Side-chain edits in a minibinder against a Pseudomonas DUF3077 protein

The target was a DUF3077 domain-containing protein from Pseudomonas.

Target sequence: MKGLDNECLLANLTETLASADAMVSDLAFDLEGSRRHVAQGIQQLIELSSLLANRVLDNVEPRQ

Starting binder sequence: SKPRALTSLLIEALRALVEAGNPEASHELVSALVNFIGLLMRHGETDFAELLAERLKELVEEYGEEFDEDAEDGYASAEEILERIEEALAQ

The two are predicted to dock like this:
Amino acid sequence: MKGLDNECLLANLTETLASADAMVSDLAFDLEGSRRHVAQGIQQLIELSSLLANRVLDNVEPRQ
Amino acid sequence: SKPRALTSLLIEALRALVEAGNPEASHELVSALVNFIGLLMRHGETDFAELLAERLKELVEEYGEEFDEDAEDGYASAEEILERIEEALAQ
Repeated sequence: MKGLDNECLLANLTETLASADAMVSDLAFDLEGSRRHVAQGIQQLIELSSLLANRVLDNVEPRQ
Repeated sequence: SKPRALTSLLIEALRALVEAGNPEASHELVSALVNFIGLLMRHGETDFAELLAERLKELVEEYGEEFDEDAEDGYASAEEILERIEEALAQ
């Protein structure tokens, strides 16, 4: 069963998170007030999730 | 919908962190999600907050044993996390 281990899952998630980050950044640029604050909160969560996923990938025994 | 898709993405990221057995990372994301639920409530995005809270509670219950093992090292227990989610919804 290939590609379903935790490293593969985390790697695929980081790619999806990067795409979501770009889309949210574009939306936040055009928003004001409460909607902009919500969009910025979403962006921060996406960036945090990506940072954490990469940190875990680096700690799961880096491949040579 | 966008809230549903985003919620699924964030919950699956958290699931992957829990499955990796890294409590520092998983609890950091849990704390950030709970704070975001409160932000959503304060800004009137109650449907989004309730959806995210529901999915987060489901994950925390699913991994209750793992979160309770983390509590032996000083992290919040599953019960404490569930209480914090309800507190965020009450804002």

All structures and binding outcomes described here were computed predictions, and none came from an assay.

The first variant combined A20Y in the binder's first helix with F48I in its third, and was predicted to diminish binding relative to the starting baseline. Binder A20 had only grazed target N6 and V56, whereas the tyrosine lay against both, plus L10 and V60. The isoleucine lost the light touch F48 had on target I42. Binder L10 and A13 gained packing, but binder L17, E28 and L33 lost theirs on target V56, L48 and L45, respectively. The new contacts may have come at the cost of established ones, though neither edit could be blamed alone.

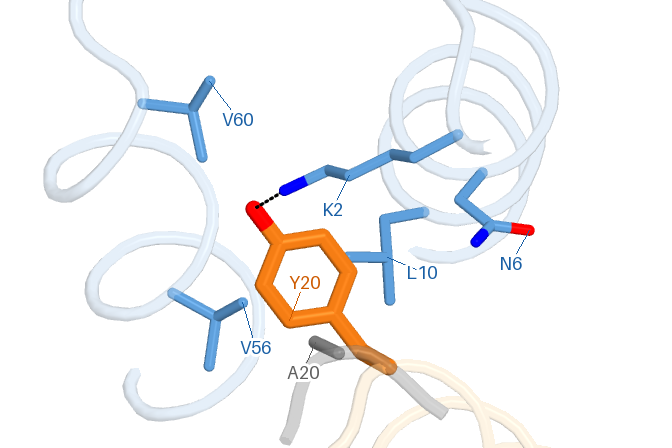
A20Y near target N6, L10, V56 and V60, with the old side chain in gray, the new one in orange and target residues in blue. Dashes in these pictures mark polar contacts in a single prediction; the text follows the consensus of the predictions, so the two can differ.

Pairing L33M with F36N in the binder's second helix was predicted to diminish binding greatly. In the baseline, both residues rested on target L45, and F36 also covered target G41 and I42. The variant could not be placed reliably on the target, so its contacts were unknown. Trading an aromatic ring for a small polar amide plausibly uncovered a hydrophobic patch, but the methionine may also have contributed.

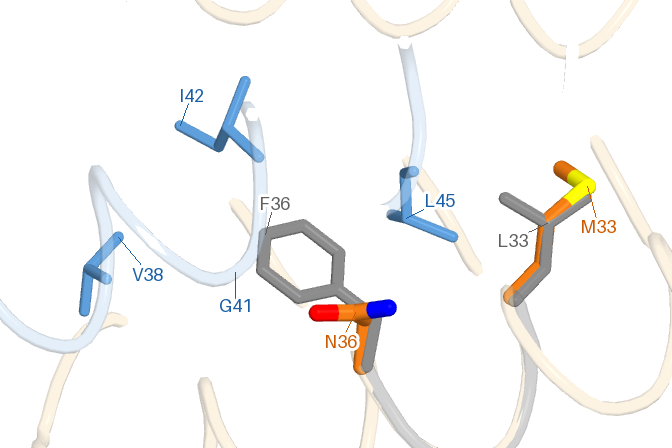
L33M and F36N laid onto the baseline's pose, beside target V38, G41, I42 and L45.

A13T, in the first helix, was predicted to boost binding greatly and became the baseline. The alanine had brushed target L13 and S49, and the threonine added only a light touch on target L17. Threonine carries a methyl and a hydroxyl, which may suit a small space bordered by leucines and a serine. Still, so modest a change in contacts did not explain the size of the gain.

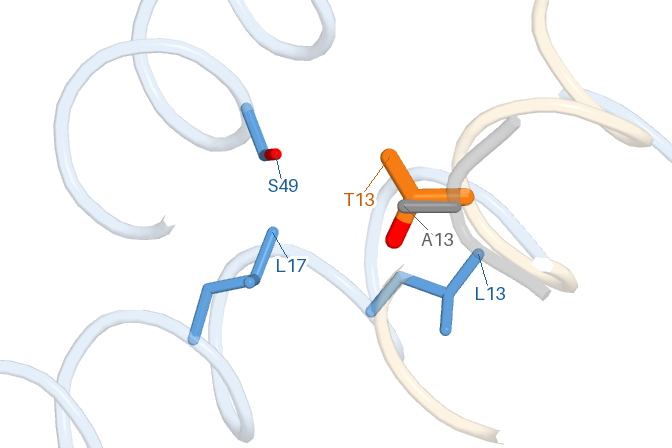
A13T beside target L13, L17 and S49.

N22A, in the loop after the first helix, left predicted binding about the same and was not kept. The asparagine had leaned on target V56, which the alanine scarcely reached, suggesting that this contact contributed little.

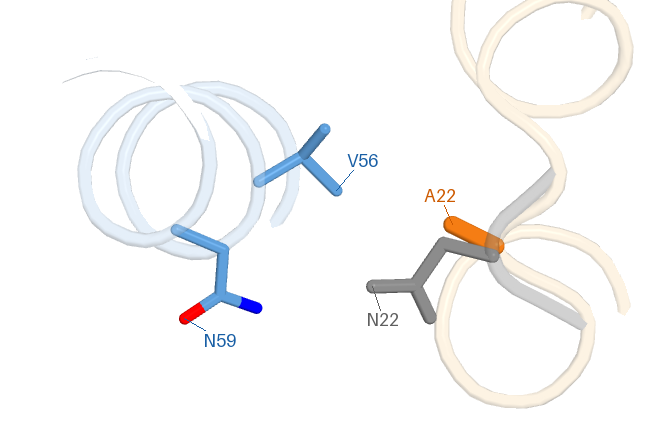
N22A near target V56 and N59.

At the same position, N22Q was predicted to diminish binding. Glutamine still met target V56, but binder E28 lost its contact with target L48. Since alanine had been tolerated, the trouble was probably not the removal of asparagine. The longer amide may instead have nudged the neighboring helix.

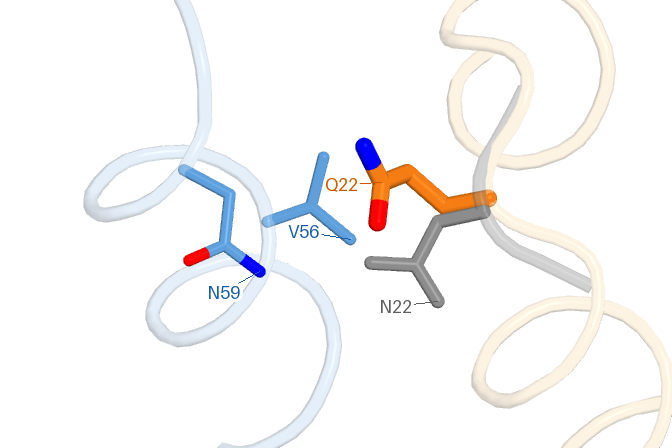
N22Q near target V56 and N59.

K2M, at the start of the first helix, was predicted to boost binding and joined T13 in the baseline. Neither lysine nor methionine held a steady contact with the target in this comparison. The edit replaced a positive charge with a nonpolar side chain, but the contacts offered no explanation for the gain.

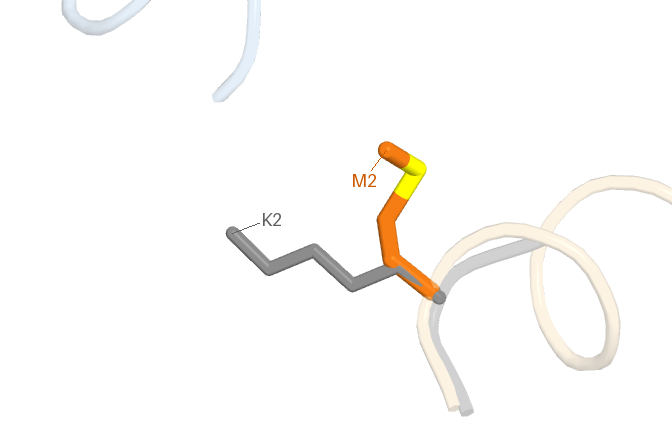
K2M on the binder, with no target residue close enough to be drawn.

N22A was then tried on the baseline carrying M2, and again predicted binding was essentially unchanged. As before, close contact with target V56 shrank to a light touch. The baseline retained N22.

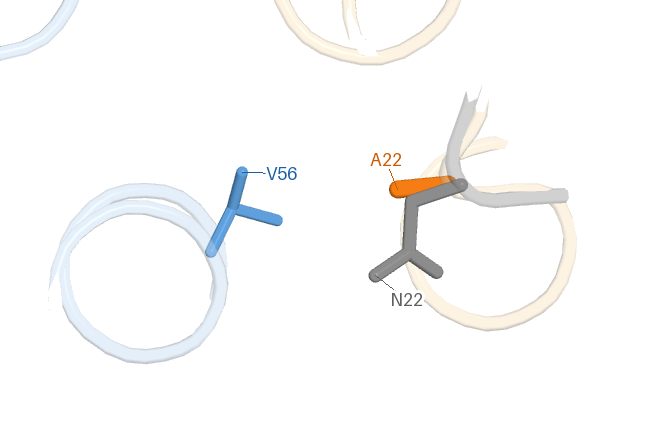
N22A beside target V56.

With A25F in the second helix, predicted binding held about level. Alanine had contacted only target L52, while the ring reached R55 and V56 too, and binder A20 also settled against V56. In exchange, binder L17 and N22 came off V56, and binder E28 lost its salt bridge to target R55. The gains and losses appeared to cancel, and the edit was dropped.

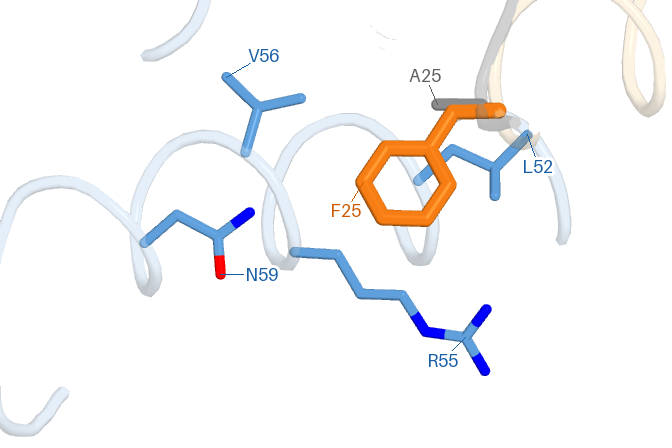
A25F with target L52, R55, V56 and N59.

A25S likewise made no appreciable difference to predicted binding and was left out. Serine sat against target L52 just as alanine had. With both a small polar group and a large ring tolerated, this binder position seemed undemanding.

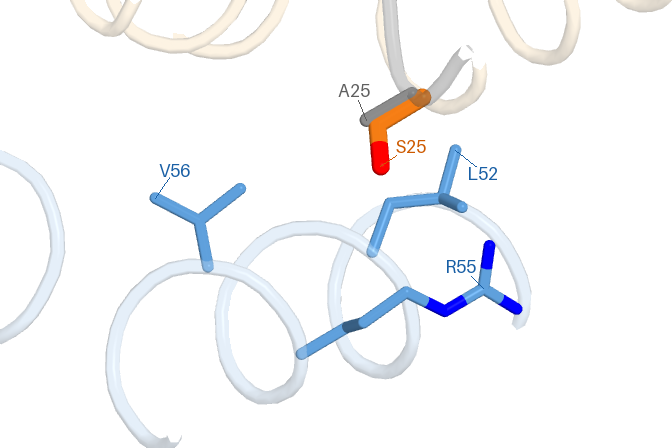
A25S with target L52, R55 and V56.

E19H, late in the first helix, was predicted to leave binding much as it was. Glutamate and histidine each only skimmed target N6, so the negative charge probably mattered little at this edge of the interface. The baseline kept E19.

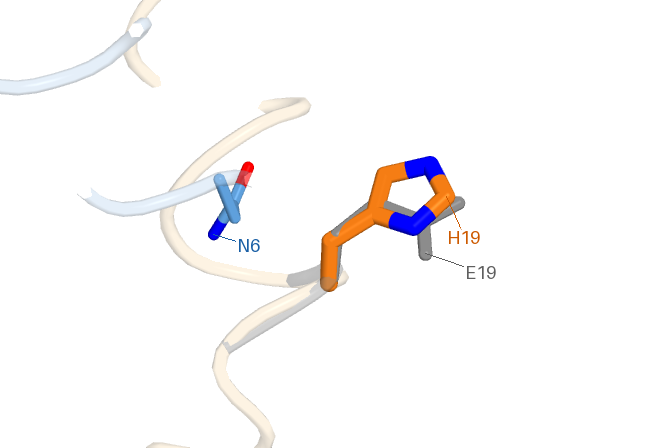
E19H beside target N6.

The next variant combined the reversal T13A with L39F in the second helix, and was predicted to diminish binding. The restored alanine packed against target L13, and F39 added target H37 to the V38 contact that leucine had made. Binder F48 gained target I42, while binder L6, E28 and L33 lost target I46, L48 and L45, respectively. Given the earlier effect of A13T alone, losing the threonine was the likelier cause, although this pair did not separate the two. Neither edit was kept.

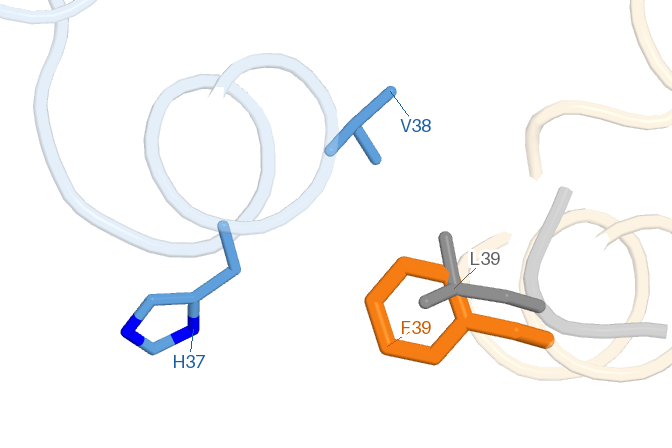
L39F near target H37 and V38.

L10F in the first helix, together with L39F, was predicted to boost binding, and both entered the baseline. Binder L10 had rested on target L45, whereas F10 spanned L45 and I46. F39 kept target V38 and added G41, where the lack of a side chain can leave room for a ring. Binder E45 and F48 picked up target V38 and I42, respectively. Binder L6 lost target I46, E28 lost L48, and binder H43 gave up its hydrogen bond to target S34. Broader cover of the nonpolar surface may have outweighed those losses, but neither phenylalanine was tested alone.

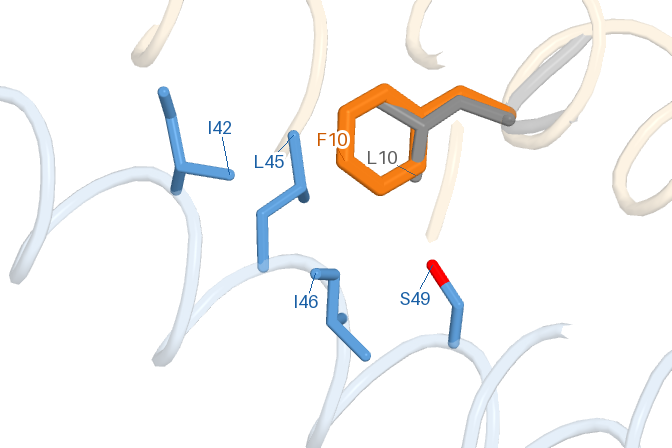
L10F among target I42, L45, I46 and S49.

F10Y was predicted to diminish binding sharply. The ring still lay on target L45 and I46, and the tyrosine even formed a hydrogen bond to the backbone of target I42. Farther along the helix, however, the backbone hydrogen bond from binder A16 to target N6 disappeared. Burying a hydroxyl takes extra room and means stripping away its water, and the new bond probably did not repay those costs.

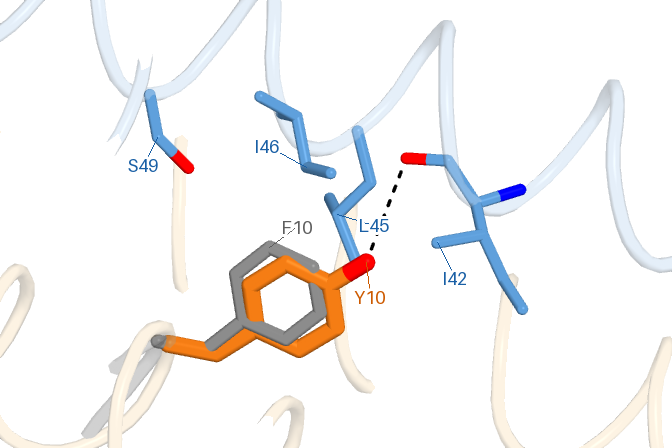
F10Y among target I42, L45, I46 and S49.

Predicted binding hardly moved with L6M in the first helix. Leucine had contacted target I42, and the longer methionine reached I46 as well, but binder F39 lost target G41. This looked like an even trade, and L6 stayed.

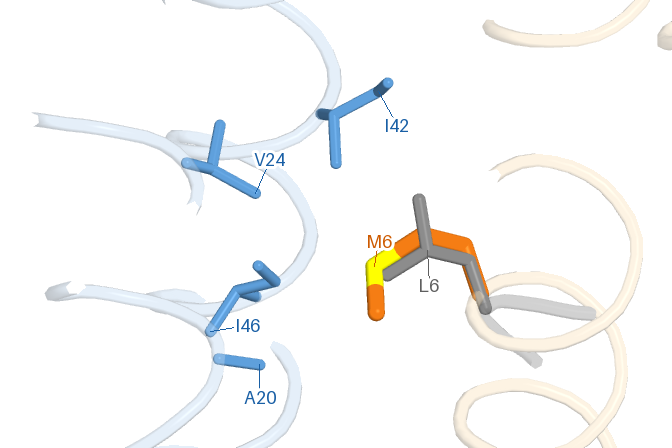
L6M with target A20, V24, I42 and I46.

E24L, early in the second helix, had no clear effect on predicted binding and was not adopted. Neither side chain engaged the target steadily, so the added hydrophobic surface presumably had nothing to settle against.

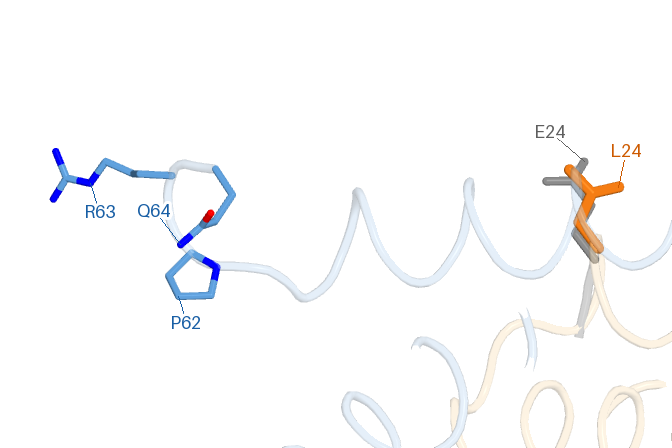
E24L with target P62, R63 and Q64.

F36R, in the second helix, was predicted to diminish binding by a wide margin. Phenylalanine had covered target G41, I42 and L45, but arginine retained only L45, and a new contact between binder L29 and target L52 did not compensate. A flexible, charged side chain was probably a poor substitute for a flat ring on this nonpolar patch. That reading also fitted the earlier variant containing F36N.

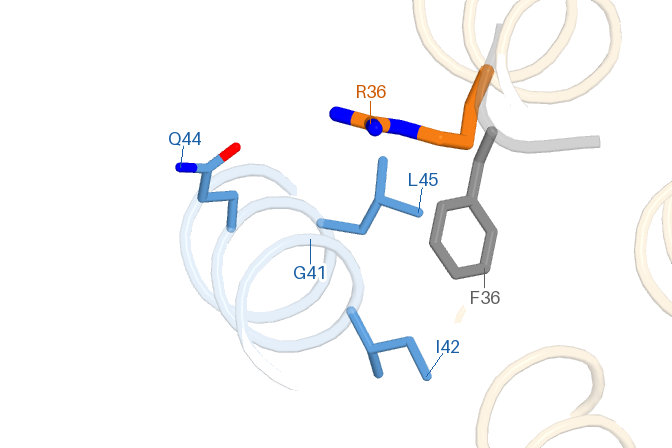
F36R beside target G41, I42, Q44 and L45.

The best design overall carried K2M, L10F, A13T and L39F, which together were predicted to boost binding greatly over the start. Its interface was modelled with confidence, and in that model binder M2 lay against target L27. This suggested a possible role for the methionine, although the contact had not been steady when the edit was first made.

Final binder sequence: SMPRALTSLFIETLRALVEAGNPEASHELVSALVNFIGFLMRHGETDFAELLAERLKELVEEYGEEFDEDAEDGYASAEEILERIEEALAQ

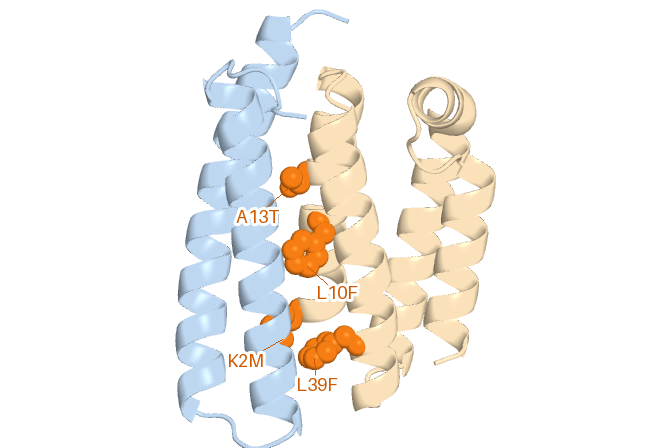
The whole final complex, with the target in pale blue, the binder in pale orange and side chains that differ from the start as orange spheres.

The predictions favored a binder that covered the target's hydrophobic helical surface with closely fitting nonpolar side chains. At the center, that meant phenylalanine at binder position 36 and, as a pair, at 10 and 39, supported by L6, L33 and F48, over target V38, G41, I42, L45 and I46. Threonine was strongly preferred to alanine at binder position 13, and methionine was preferred to lysine at position 2. Around this core, binder L9 met target T16 and L17, binder A16 met target N6, L9 and L10, binder L17 met target L52 and V56, and binder E28 paired with target R55, though none of those positions was varied.

Binder positions 6, 19, 24 and 25 tolerated the replacements tried without benefit, and position 22 accepted alanine but not glutamine. Above all, the predictions argued against a polar or charged residue at position 36, a hydroxyl on the ring at position 10, and counting on extra bulk to help when it displaces contacts nearby.